The starting design is a 119-residue nanobody modelled against pyruvate carboxylase subunit B from Euryarchaeota. It lies across several of the target's strands and adjoining loops, mainly through CDR2 and CDR3. All structures and binding effects described here are computed by a model, not measured.

Target sequence: MPERILRAPIPGIVQSIVVKEGQNVKFGETVVFINVMKMENPVAANANGKIKKVLVKEWDEIHYGDPLFIIEEK

Starting nanobody: QVQLVESGGGLVQPGGSLRLSCAASGSTSGVIIYGWYRQAPGEQRESVASMLNDGITVYADSVKGRFTISRDNAKNTVALQMNSLKPEDTAVYYCHAFERVGRSRGHYWGQGTQVTVSS

Structure prediction before any mutation:
Amino acid sequence: MPERILRAPIPGIVQSIVVKEGQNVKFGETVVFINVMKMENPVAANANGKIKKVLVKEWDEIHYGDPLFIIEEK
Amino acid sequence: QVQLVESGGGLVQPGGSLRLSCAASGSTSGVIIYGWYRQAPGEQRESVASMLNDGITVYADSVKGRFTISRDNAKNTVALQMNSLKPEDTAVYYCHAFERVGRSRGHYWGQGTQVTVSS
């Protein structure tokens, strides 16, 4: 019902996506690693809920504020 | 390039309604999200409503149940129906498009339209 958009908190290259569409996640759970200056940075879910949409692929170049996931909050 | 032109802003009393419209033109086939942002004086620009090209909508908590984003694909326009307006909705409203073409990303913005909710 209440969808949330998780946006990139930092620029970088998508290193690995560790969730799939349909997967339940909790607030604070890592959903993606973004490589910044050769360091992997975890990005956490901003809600408890289900991953409704994955908007990125590995090796995508992203900027601050780019949409990454849609989370259906539960 | 995507060009966005907003319309429909104005002065309205608390509890009133406005409908904003945004005409999109140019090379729009790569746009995957259309949306509306707003910025009040001294504040950061915030997302208000977004619509993905498959119809998924996302709303800020502060407008949920009062605002509705919609799209007319034939006219390539995006609208924001704003009901039950409050003084805290006063802001410049911007149409926004997020484009993804291959690995490239772009954000495009309109010039903004003022919405003022005041007695």

Residues are numbered sequentially along each chain, not by an antibody scheme. CDR2 meets a basic, partly hydrophobic surface: its L52, I56 and V58 together cover target E3, R4, I5, K52, K53 and I70, and its D54 forms a salt bridge with target K53. In the framework, Y37 hydrogen-bonds to target R7 and D61 pairs with target R4, while I33 of CDR1 rests on target P67. CDR3 faces a more acidic surface, bringing F98, R100, R103, R105 and H107 to the stretch around target D60 and D66. Each mutant is made from, and compared with, the best design so far, called the parent.

The first mutant combines S50K, R103W and R105A, and is far less likely to bind, by the model. In the parent, S50 grazes target R7, R103 lies against target W59 and hydrogen-bonds to the backbone there and at E58, and R105 contacts target I62 and pairs with target D60. The mutant cannot be placed reliably. Removing two arginines from an acidic surface and putting a lysine near a target arginine could both be costly, but their effects cannot be separated.

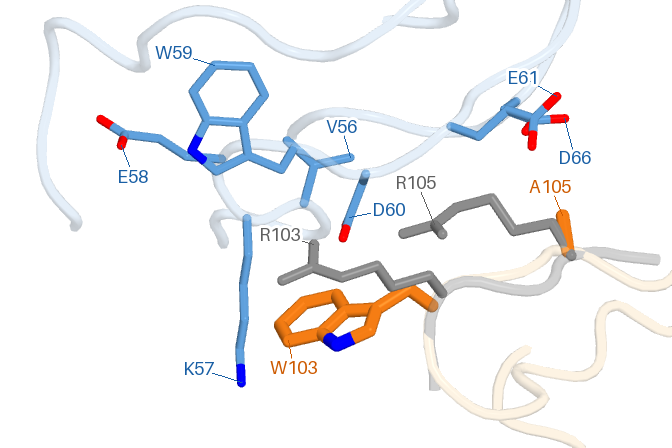
R105A and R103W laid onto the parent's pose near target W59, D60 and E61, with old side chains gray, new ones orange and target residues blue. Only one of the repeated predictions is pictured each time, with dashes for its possible hydrogen bonds; the text follows the consensus of the predictions, so the two can differ.

With R105I alone, predicted affinity falls. Isoleucine could in principle lie against target I62 as the arginine does, but it cannot replace the salt bridge to target D60. No dependable pose is obtained, so the value of a positive charge here is an inference.

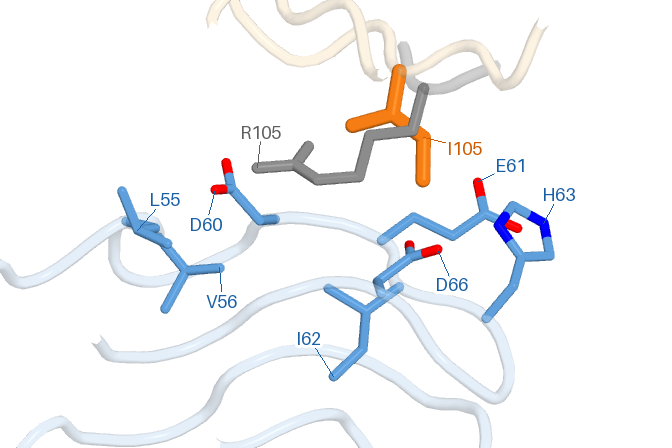
R105I beside target D60, I62 and D66.

L52D, in CDR2, is predicted to be neutral, and the parent is retained. The leucine touches target K53 and I70, whereas the aspartate keeps only I70. Elsewhere, binder I56 gains contact with target I70 and binder R105 with target D66, while binder R103 loses its bond to the target E58 backbone. The leucine appears dispensable, perhaps because an acid is tolerable in these basic surroundings.

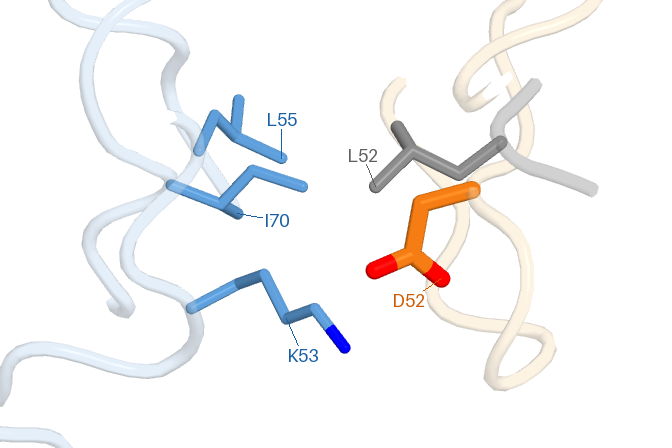
L52D beside target K53, L55 and I70.

A lysine at the same position, L52K, is predicted to be strongly deleterious. The leucine's contacts with target K53 and I70 give way to an uncertain pose. Since aspartate is tolerated, lost hydrophobicity is a poor explanation, and repulsion from target K53 or the lysine's length is more plausible.

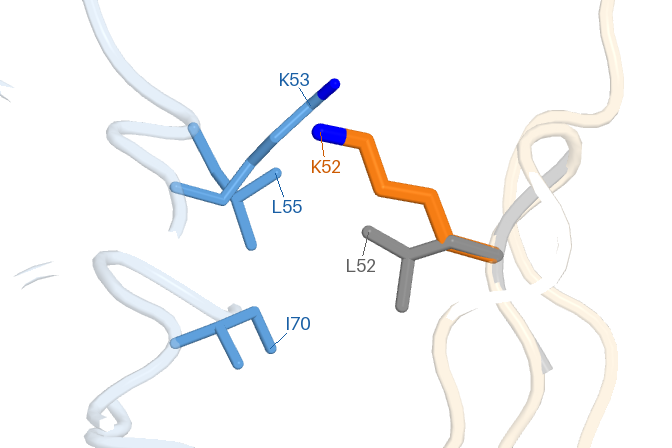
L52K laid onto the parent's pose near target K53, L55 and I70.

When F98Y, S104N and H107Q are made together in CDR3, predicted affinity rises sharply. Y98 keeps the ring's contacts with target D66 and P67 and adds a hydrogen bond to D66, while Q107 gives up the one that histidine made. N104 brushes target E61, where serine had no lasting partner. Binder R100 also leaves the target L55 backbone to lie against target D60, form a salt bridge with it and hydrogen-bond to the target E61 backbone. Binder R105 no longer rests against D60, and binder R103 loses its bond to target E58. The tyrosine hydroxyl and the resettled arginine may both help, though no single change can be credited. This mutant becomes the parent.

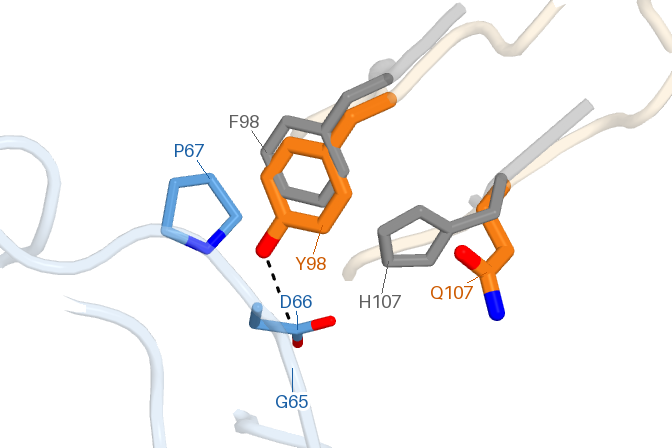
F98Y and H107Q beside target G65, D66 and P67.

V101R, also in CDR3, makes binding much less likely, by the model. Neither side chain holds a contact with the target, yet binder R103 loses a backbone-to-backbone hydrogen bond with target E61, and binder R105 no longer lies against that residue. The effect therefore seems indirect, perhaps through the shape of the loop.

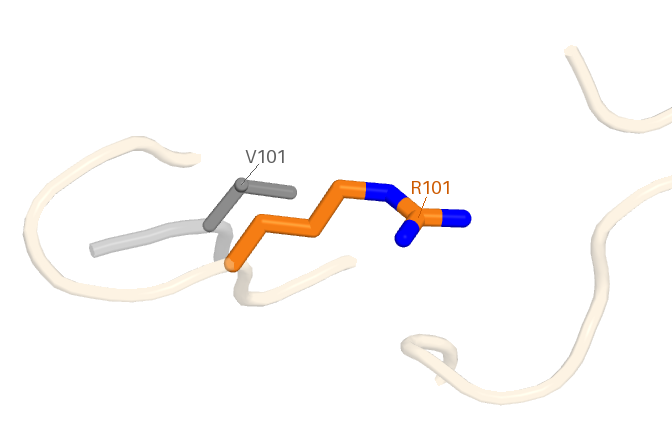
V101R, with no target residue close enough to be drawn.

Further along CDR3, G106S lowers predicted affinity steeply. This position has no stable target contact before or after. However, binder R100 loses its close fit against target D60 and its bond to the target E61 backbone, while binder R105 trades its contact with E61 for a salt bridge to D60. Glycine may allow a backbone conformation that serine disfavors.

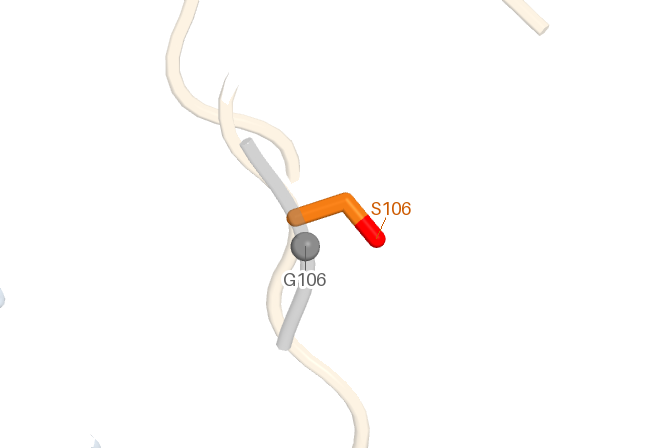
G106S, with no target residue near enough to show.

In CDR1, I33M is predicted to be highly deleterious. Methionine keeps isoleucine's contact with target P67 and also reaches target I5, but binder R100 and R105 rearrange just as they do with G106S. The longer side chain may shift how the nanobody sits, at a cost to CDR3 that the added contact does not repay.

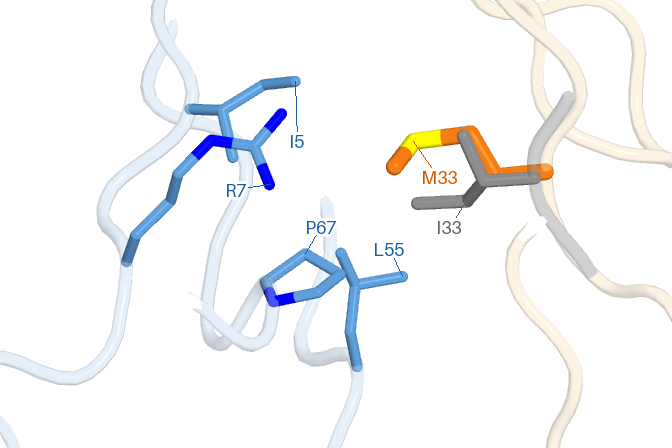
I33M among target I5, R7, L55 and P67.

The CDR3 mutant G102H is more likely to bind, by the model. Histidine, like glycine, only skims target D60, and the contacts do not explain the gain. The change is carried forward into the parent.

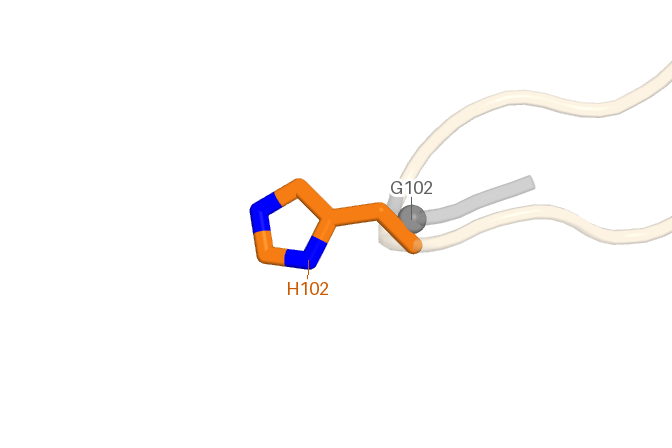
G102H, with no target residue close enough to be drawn.

Combining N104R with the reversions H102G and Q107H produces a large fall in predicted affinity. R104 turns a glancing contact with target E61 into a salt bridge, H107 regains its hydrogen bond to target D66, and position 102 stays marginal. Meanwhile, binder Y98 loses its own bond to D66, and binder R100 loses its fit against target D60 and its backbone bond to target E61 as binder R105 returns to D60. Y98 and H107 may compete for one acceptor, although no change is isolated here. New salt bridges evidently need not improve the interface as a whole.

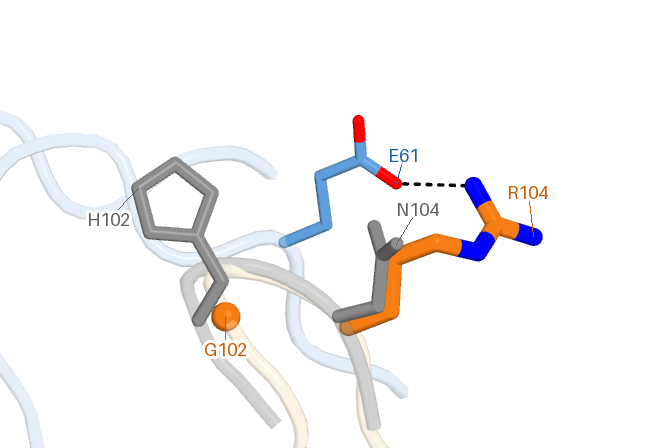
N104R and H102G, shown with target E61.

The CDR2 change D54E is predicted to be strongly deleterious. Both acids form the salt bridge with target K53, so the contacts leave this result unexplained. One possibility is that glutamate's extra methylene makes the same pairing in a less favorable geometry.

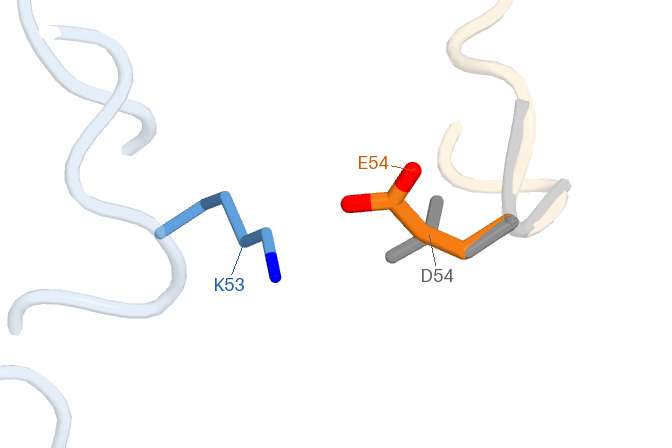
D54E beside target K53.

With I56D, also in CDR2, the nanobody is far less likely to bind, by the model. The parent's isoleucine leans on target K52, and the mutant has no reliable placement. An acid might seem suited to a lysine, but this position probably relies on nonpolar contact with the lysine's hydrocarbon stem.

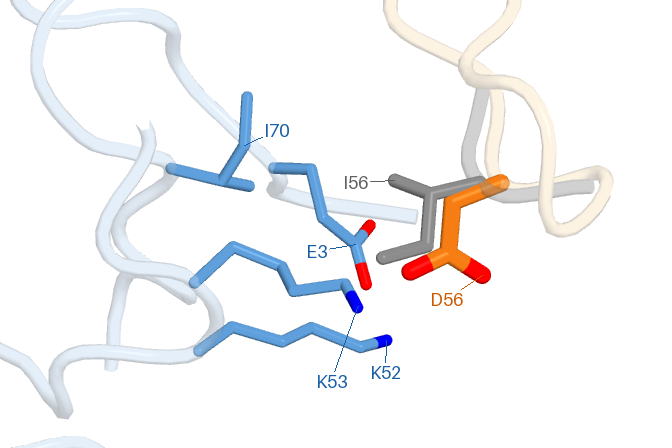
I56D laid onto the parent's pose near target E3, K52, K53 and I70.

S50E, at the start of CDR2, is predicted to be beneficial. Serine scarcely reaches target I5 and R7, whereas glutamate lies against I5 and forms a salt bridge with R7. Binder L52 also regains contact with target K53. Glutamate seems to supply both the reach and the charge that this site can use, consistent with the poor prediction for the earlier mutant containing S50K. E50 is kept in the new parent.

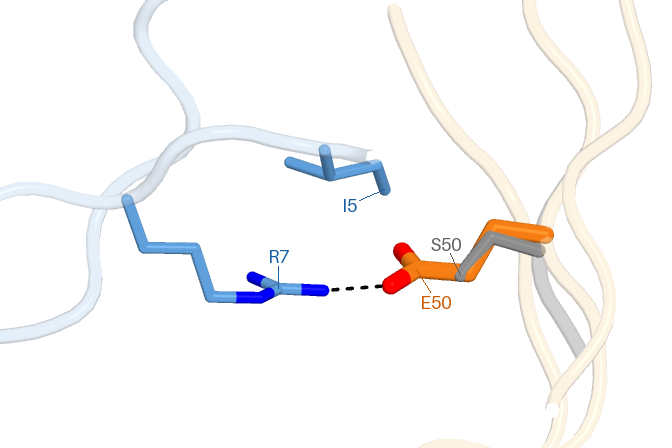
S50E beside target I5 and R7.

I33M is then made in this parent, and predicted affinity falls sharply. Methionine again adds target I5 to the contact with target P67, and binder R100 again loosens its hold on target D60 and E61. Binder R105 exchanges a hydrogen bond to target H63 for one to the target L55 backbone and a salt bridge with D60. The same outcome in two parents suggests that the shorter, branched isoleucine fits better.

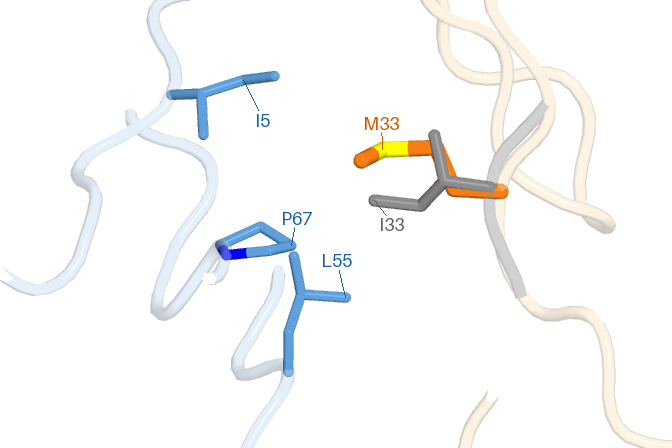
I33M beside target I5, L55 and P67.

The mutant carrying I56K, Y98N and H102Y is much less likely to bind, by the model. In the parent, I56 lies along target K52 and K53, Y98 engages target D66 and P67, and H102 just reaches target D60. The mutant's pose is too uncertain to assign contacts. A lysine facing two lysines and the loss of the ring at position 98 are both plausible causes, and a cost from H102Y cannot be excluded.

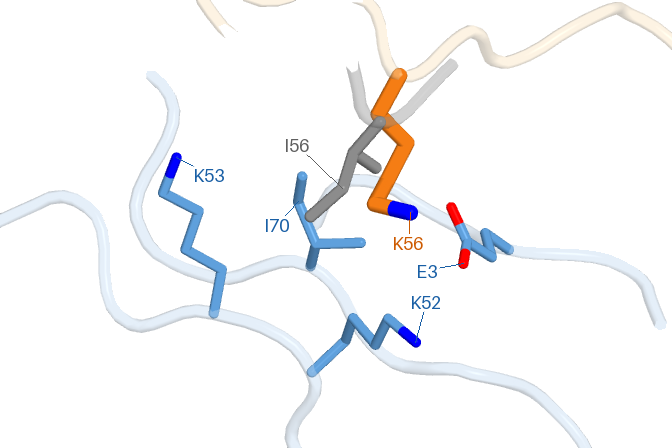
I56K near target E3, K52, K53 and I70.

V101R, made in the current parent, is predicted to be severely deleterious. As before, neither valine nor arginine engages the target steadily. Binder R100 and R103 lose their close fit against target D60, R100 moves its hydrogen bond from the backbone of target E61 to that of target L55, and binder R105 pairs with D60. This supports the inference that V101 helps to position its neighbors.

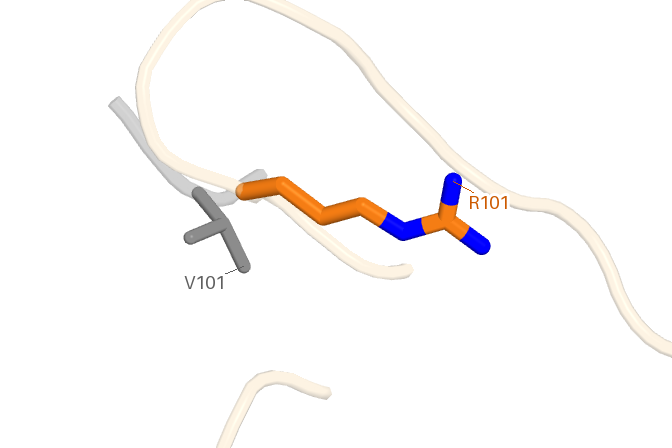
V101R, with no target residue near enough to show.

With D54Q, V58I and Y98E together, predicted affinity falls greatly. The parent's D54 pairs with target K53, its V58 covers target E3, R4 and I5, and its Y98 sits on target D66 and P67. No trustworthy pose emerges for the mutant. Glutamine removes a complementary charge, isoleucine adds bulk, and glutamate replaces a ring with an acid beside target D66, so any of the three may contribute.

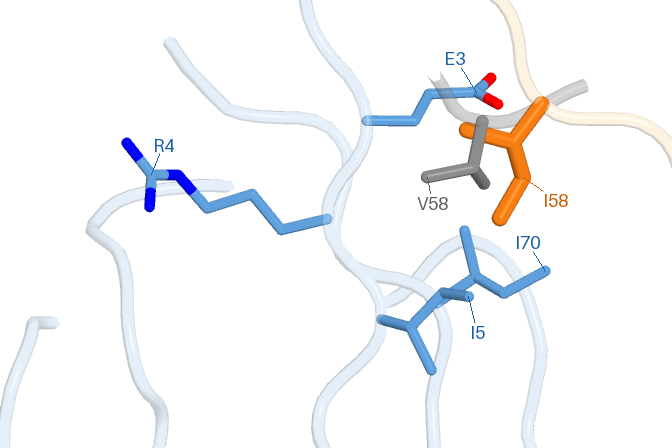
V58I beside target E3, R4, I5 and I70.

The best design overall is the parent established by S50E, which also carries F98Y, G102H, S104N and H107Q. Its interface is modelled with confidence, and its predicted affinity is far above that of the starting design.

Final nanobody: QVQLVESGGGLVQPGGSLRLSCAASGSTSGVIIYGWYRQAPGEQRESVAEMLNDGITVYADSVKGRFTISRDNAKNTVALQMNSLKPEDTAVYYCHAYERVHRNRGQYWGQGTQVTVSS

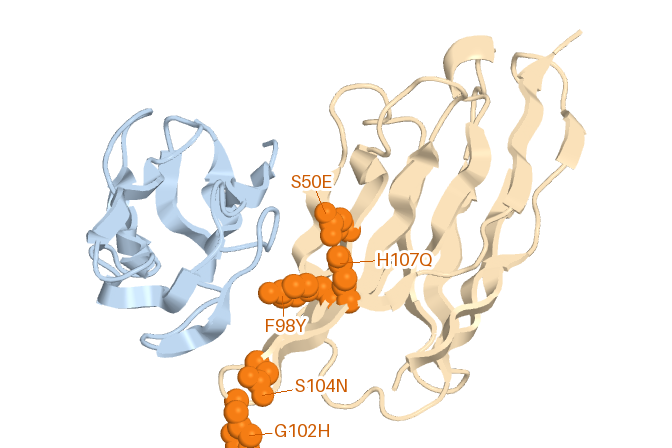
The whole final complex, with the target pale blue, the binder pale orange and the side chains that differ from the start as orange spheres.

Taken together, the predictions favor a binder that matches two differently charged surfaces. On the basic side, they favor acids at specific sites: binder E50 for target R7, binder D54 (aspartate rather than glutamate) for target K53, and binder D61 for target R4. Branched hydrophobic residues complete this side, with binder I33 on target P67, I56 along target K52 and K53, and V58 over target E3 to I5. Binder position 52 accepts leucine or aspartate. The roles of binder D61 and of Y37, which bonds to target R7, rest on modelled contacts alone, since neither is varied.

On the acidic side, the predictions favor a tyrosine at binder position 98 against target D66 and P67, in the company of N104 and Q107, and histidine over glycine at 102. The CDR3 arginines divide the rest of the surface: R100 takes target D60 and the E61 backbone, R103 takes target W59, D60 and the same backbone, and R105 takes target E61, H63 and D66.

The predictions disfavor lysine near the target's basic residues, charge at binder position 56, and the loss of R105. They also disfavor I33M, V101R and G106S, which disturb the CDR3 arginines indirectly. Against this target, preserving the arrangement of those arginines appears to matter more than adding another contact.